# Fitting a minibinder to a Ruminococcus relaxase-like protein

How can one small protein cover a surface that mixes aromatic rings, greasy side chains, charges and exposed backbone? Burying nonpolar groups is generally favorable, but polar groups that lose their water need new partners. Here a 73-residue minibinder meets that problem on a relaxase/mobilization nuclease-like protein from Ruminococcus.

Target sequence, possibly a single domain: METFKVIYHTLGDDECLKHVVNYPIGKDQVLKEGFGVNPNDSLEAMQQFKKVSEYWGNQDKTPCFHYMTSFTEETAPTAEKAMELTKEIFKDISESHLTAMGTHYKVRDGGIYHSHTVTSPTNINDGSMLYGDYKTNYALAQRVADVTGQPTKLVIYKENGEEKECPMIFVPRDIEE

Starting binder: QETKEYKVTSEEGLKEFLRDLRSFLKSKGVSEEDIDDFLDTLDFFIKIGLKKGIGRNFNENDFKEFYEPDFLN

A model of the two together, with the target as the first chain:
């Protein structure tokens, strides 16, 4: 079963935002992709997130959302496959929202690939906001199920270390329809 | 004395589950508008699985696990 995790952060300053943006594009052995941002410079990416929010008057709202997708070994046996799937899951968002995306191998969980996606909630073209409500989170978890063809669970993780598993299980739809 | 169980393997089981979840959310002070919107959302996603013959069991403890992440964020 795939796991889709939404990670809520307390974002009090620029250093906190830079830290969050650094999850998908930090150093080490992750594959990294940037959509409207340079994936090799987390400071610059953070500043771009802020500038987009400021340009559209959204500076008093959350500057980012953070997601993690955990793949089974059967679904994503390589970092490249994990990145391919993550790009497809977030395709509609990354086309209009600044996005940092990365994959890494997590030995602790039996050696499976995880992806981190950090996105600006501000649409760069019209300033409309992606929301962090349950409807958006459920739709993304369903998208993970549809793209991977695997049942997917949703987990809400708060910065205080509290992790809540949503009782929902998202079942893949038929692609032909 | 035990936790009530819900076998959500049919639309009839789903209606019973959502009815009792409505009562729980009302007891937590959630507005009727927000409850309606949430239950319609659950109905939509659960029926995707039911159409494929994939049901699930819930219990009363799951009401809290819906409430806390979905309304207290």
């Amino acid at each position: 079963m795939e796991t889709f995790k939404v990670i809520y952060h307390t974002l009090g300053d620029d250093e906190c935002l830079k830290h969050v943006v650094n999850y998908p594009i930090g150093k080490d052995q992750v594959l990294k992709e940037g959509f409207g941002v340079n994936p090799n410079d987390s400071l610059e990416a953070m500043q771009q997130f802020k500038k987009v929010s400021e340009y559209w008057g959204n500076q008093d709202k959350t500057p980012c959302f953070h997601y993690m997708t955990s793949f089974t070994e059967e679904t994503a046996p390589t970092a490249e496959k994990a990145m391919e799937l993550t790009k497809e899951i977030f395709k509609d968002i990354s086309e209009s929202h600044l996005t940092a995306m990365g994959t890494h191998y997590k030995v602790r969980d039996g050696g499976i690939y995880h992806s981190h996606t950090v996105t600006s909630p501000t649409n760069i073209n019209d300033g409309s906001m992606l929301y962090g409500d349950y409807k958006t989170n459920y739709a993304l978890a369903q998208r993970v199920a549809d793209v991977t063809g695997q049942p997917t669970k949703l987990v809400i993780y708060k910065e205080n270390g509290e992790e809540k598993e949503c009782p929902m299980i998202f079942v893949p739809r038929d692609i032909e329809e | 004395q035990e936790t009530k169980e819900y076998k959500v393997t049919s639309e009839e089981g789903l209606k019973e589950f959502l009815r009792d979840l409505r009562s729980f959310l009302k007891s937590k002070g959630v507005s009727e508008e927000d409850i309606d919107d949430f239950l319609d959302t659950l109905d939509f996603f659960i029926k995707i699985g039911l159409k494929k013959g994939i049901g699930r069991n819930f219990n009363e403890n799951d009401f809290k696990e819906f409430y806390e992440p979905d309304f207290l964020n």

Every structure and every verdict on binding here is computed, not measured. Each mutant is made from and compared with the reference, the best design so far. Residues mentioned with numbers above 100 are the target's, and the rest are the binder's.

## L72→Q

What if a binder loop leucine becomes polar?

Prediction: The mutant comes out behind. Neither side chain keeps steady contact with the target, so direct contacts do not explain the loss.

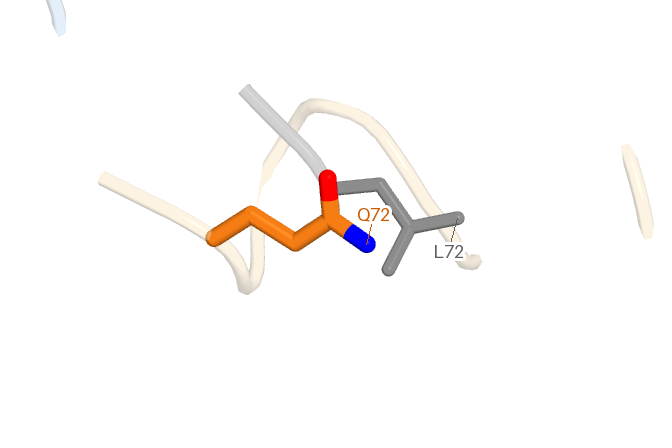
L72→Q, with the old side chain gray and the new orange; target residues, blue in close-ups, are too distant to appear. Each close-up shows one of several predicted models, with close polar atoms joined by dashes; the discussion ignores those that don't recur across predictions.

## F45→I

Can isoleucine stand in for phenylalanine on helix 2?

Prediction: Predicted affinity is far lower. I45 keeps the target's Y138 and F170 but trades Q142 for M168, while binder D70 loses Y134 and Y138. A flat ring probably fills this space better than a short, branched chain.

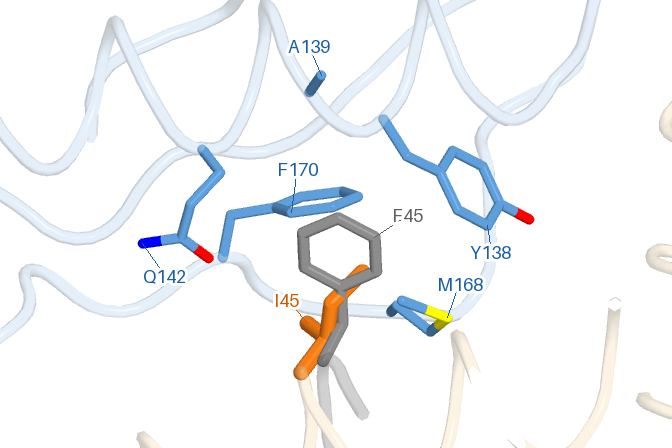
F45→I among target Y138, Q142, M168 and F170.

## L42→Y

How does tyrosine fare one helical turn earlier?

Prediction: It is predicted to be very harmful. Y42 still rests against target Y138 and M168, but binder F38 loses its contact with Y138 and its backbone hydrogen bond to Y134. The hydroxyl may be hard to accommodate here.

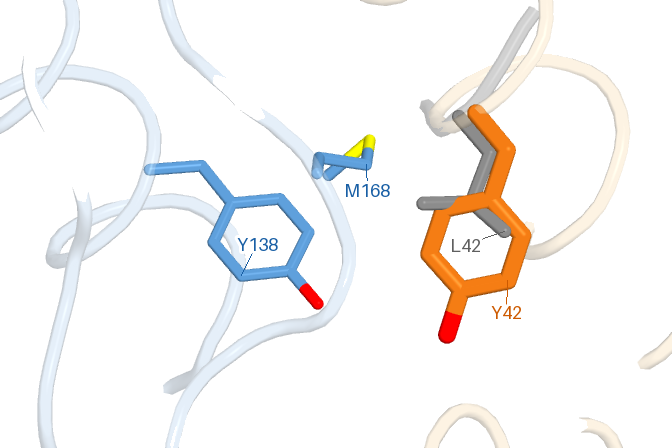
L42→Y beside target Y138 and M168.

## F66→Y

What does a hydroxyl do on this helix 3 ring?

Prediction: It lowers predicted affinity. Y66 keeps target P167 but replaces packing against M168 with a hydrogen bond to its backbone, and binder D70 loses Y138. The new bond apparently fails to repay those losses.

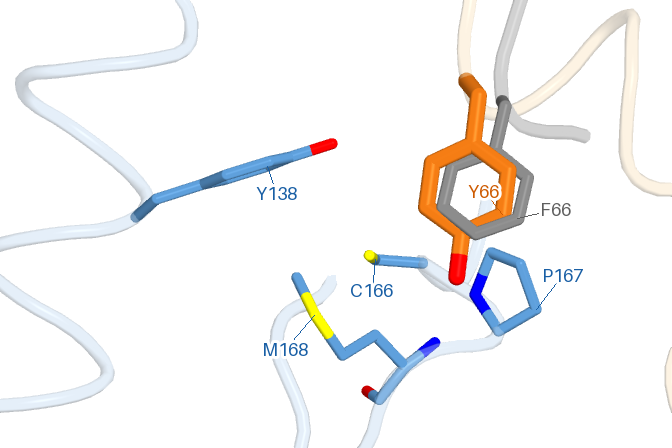
F66→Y with target Y138, P167 and M168.

## F58→L

Does strand 2 need a ring here?

Prediction: Leucine comes out behind. Both residues touch target P167, but binder E68 loses its salt bridge and contacts with Y134 thin out. Aromatic faces often pair well with proline, which may matter here.

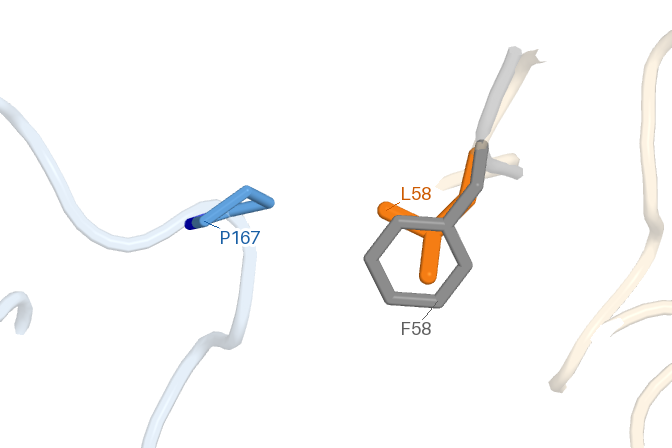
F58→L beside target P167.

## D70→N

What happens when this helix 3 acid becomes an amide?

Prediction: The mutation is predicted to be helpful and enters the reference. N70 still touches target Y134 and hydrogen-bonds to Y138, though it no longer packs against the latter; binder F45 gains M168. A neutral group is probably cheaper to bury beside these tyrosines.

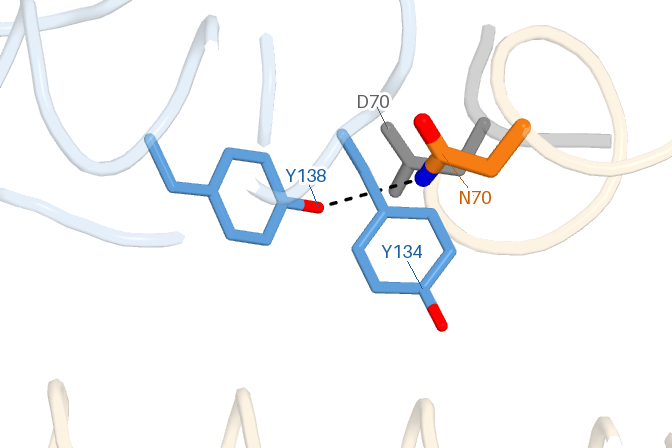
D70→N with target Y134 and Y138.

## D34→Y

How does a large ring compare with aspartate on helix 2?

Prediction: Predicted affinity is lower. Either residue only grazes target Y134, leaving the cause unclear.

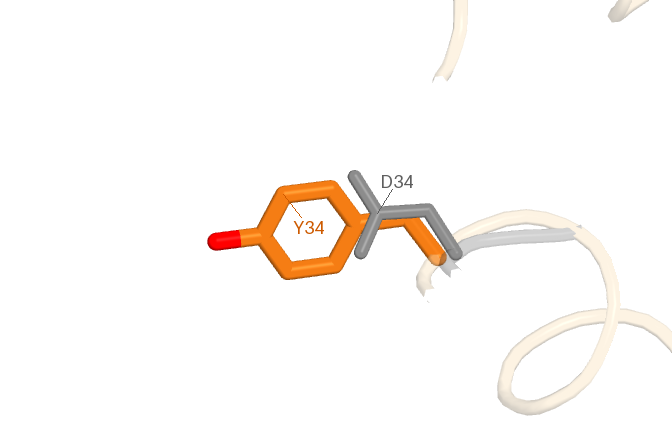
D34→Y, with no target residue near enough to draw.

## F45→Y

What if the ring at position 45 gains a hydroxyl?

Prediction: This mutant comes out ahead and becomes the reference. Y45 retains packing against target Y138, Q142, M168 and F170, while the contact with A139 becomes a hydrogen bond to its backbone. Tyrosine seems to add a polar anchor while preserving the ring's fit.

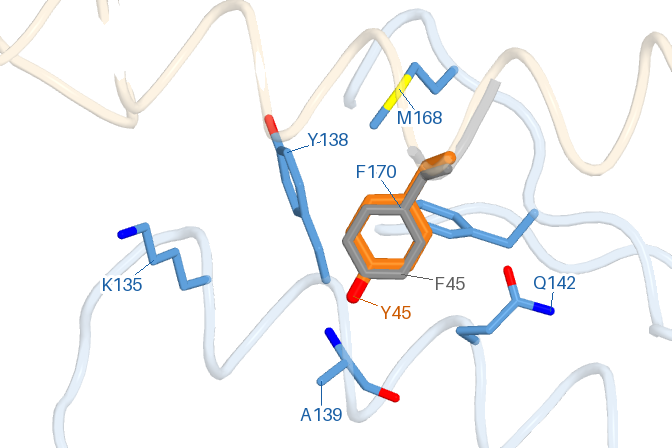
F45→Y among target Y138, A139, Q142, M168 and F170.

## I48→Y

Does tyrosine suit a position further along helix 2?

Prediction: The mutant falls far behind. Y48 keeps target R173 and hydrogen-bonds to the backbone of D174, but binder K52 loses its bond to the backbone of P172. The bulkier ring may displace its neighbor.

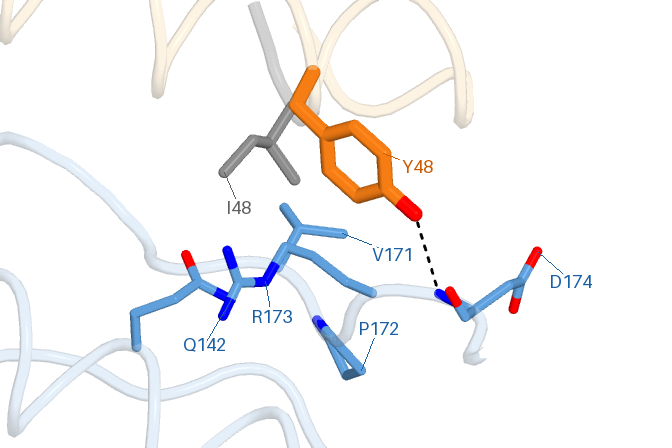
I48→Y near target P172, R173 and D174.

## I46→T

Can threonine take this helix 2 isoleucine's place?

Prediction: The swap is predicted to be harmful. I46 sits against target M168, whereas the smaller, more polar T46 hardly reaches it, probably leaving the methionine less well covered.

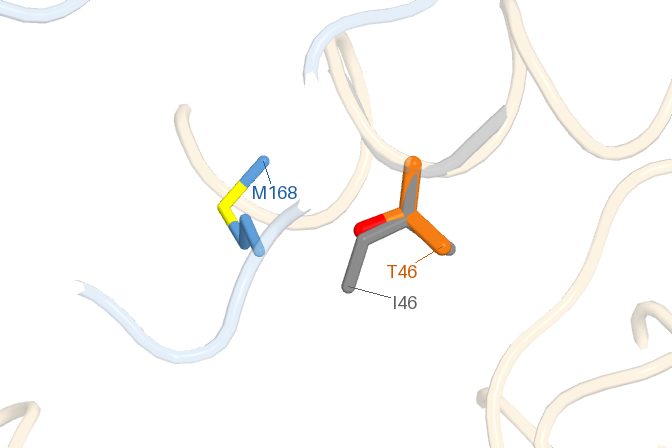
I46→T beside target M168.

## R56→Q

What follows when glutamine replaces arginine on strand 2?

Prediction: Predicted affinity is higher, and Q56 is carried forward. Its hydrogen bond shifts from the backbone of target P167 to that of I169. It keeps packing against I169, and both it and binder F58 gain M168. This closer fit appears to outweigh losses elsewhere, including the salt bridge from binder K52 to target D174.

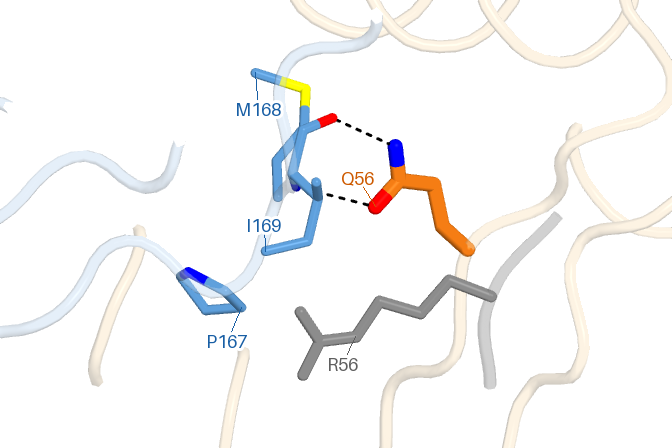
R56→Q alongside target P167, M168 and I169.

## E65→D

Does the length of this helix 3 acid matter?

Prediction: Shortening it is predicted to be harmless, but the reference stays. Both acids lie against target P167, a contact that seems to tolerate either length.

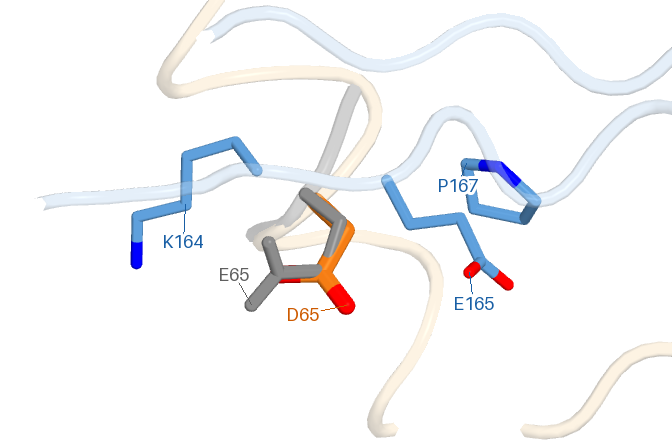
E65→D near target K164, E165 and P167.

## D62→N

What about removing a nearby charge on helix 3?

Prediction: The mutant comes out level and is not kept. Asparagine touches target P167 as aspartate does. Binder K52 regains its salt bridge to D174, with no evident benefit.

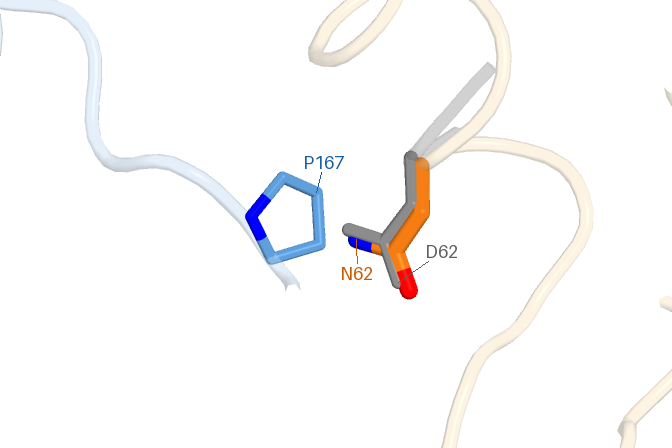
D62→N beside target P167.

## Y45→S

Can serine's hydroxyl substitute for tyrosine's?

Prediction: Predicted affinity drops. S45 touches only target M168, giving up Y138, Q142, F170 and the bond to A139. The ring apparently both fills the space and delivers the hydroxyl to its partner.

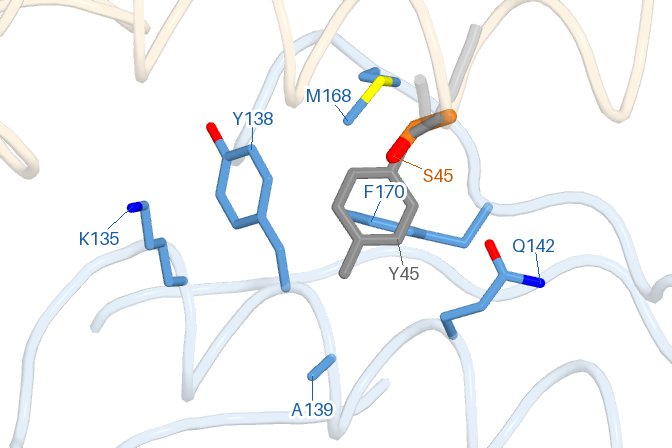
Y45→S among target Y138, A139, Q142, M168 and F170.

## N70→T

How does another neutral, polar residue do at position 70?

Prediction: Predicted affinity is about unchanged, and N70 stays. Threonine keeps target Y134 but lacks the hydrogen bond to Y138. This suggests that shedding aspartate's charge matters more than that bond.

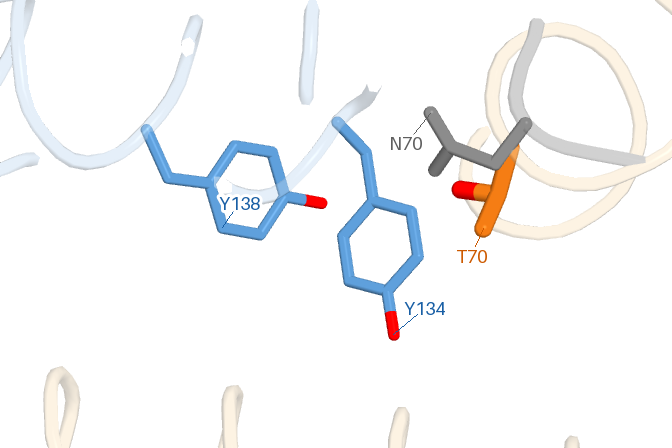
N70→T with target Y134 and Y138.

## Q56→L

What if position 56 is purely nonpolar?

Prediction: Leucine is predicted to be harmful. It still touches target I169 but cannot hydrogen-bond through its side chain, and both it and binder F58 lose M168. Glutamine's amide may hold this strand against the target loop.

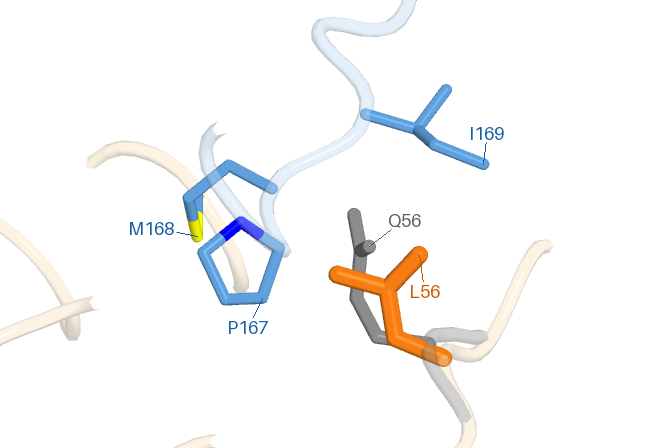
Q56→L alongside target P167, M168 and I169.

## L42→F

How does position 42 take a ring without a hydroxyl?

Prediction: Phenylalanine comes out even, so L42 remains. F42 keeps target M168 and loses Y138, while binder Y45 and I48 gain packing on the target helix. This points to the hydroxyl, more than ring size, as tyrosine's problem, although the reference has changed in between.

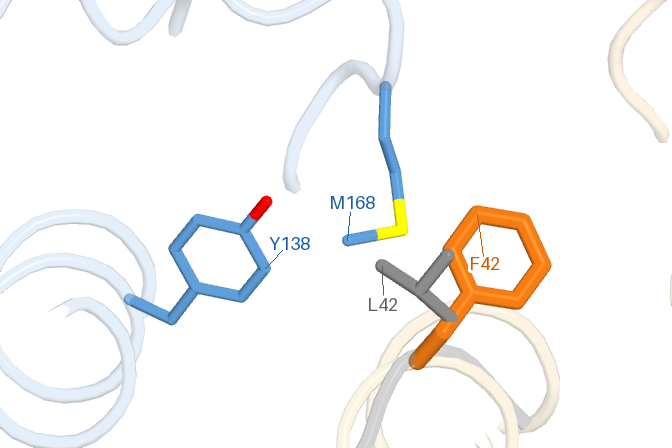
L42→F beside target Y138 and M168.

## E68→D

What does a shorter acid do at this helix 3 position?

Prediction: It comes out behind. D68 loses the salt bridge to target K164, presumably for lack of reach, and binder N70 lets go of Y134 and Y138.

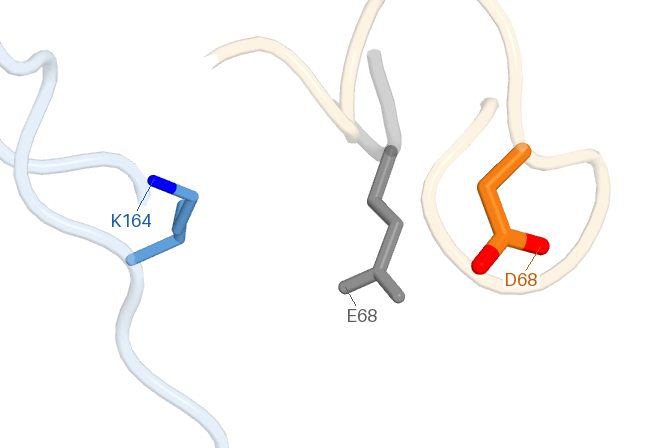
E68→D near target K164.

## F45→Y + R56→Q + D70→N

Which design leads overall? The one with these three mutations, whose predicted affinity is far higher than at the start and whose interface is modelled with confidence.

Final binder: QETKEYKVTSEEGLKEFLRDLRSFLKSKGVSEEDIDDFLDTLDFYIKIGLKKGIGQNFNENDFKEFYEPNFLN

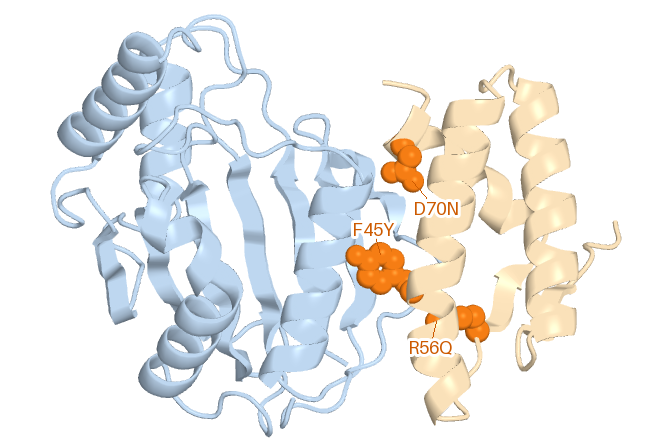
The final complex, with the target pale blue, the binder pale orange and the mutated side chains as orange spheres.

## What does this target want from a binder?

The predictions favor a nonpolar core with well-placed, neutral hydrogen-bonding groups. Binder F38, T41 and L42 cover the target's helical tyrosines, Y134 and Y138, while I46, F58 and F66 cover its loop at P167 and M168. Tyrosine at 45 spans helix and loop, and glutamine at 56 bonds to the loop's backbone.

They also favor leucine or phenylalanine at 42, neutral asparagine or threonine at 70, and glutamate at 68 to reach target K164. Binder D37 pairs with target K135, though no mutant tests it, and positions 62 and 65 tolerate conservative changes.

The predictions argue against removing the rings at 45 and 58, putting threonine at 46 or leucine at 56, and placing tyrosine at 42, 48 or 66. A new hydrogen bond appears to help only when the packing and bonds around it largely survive.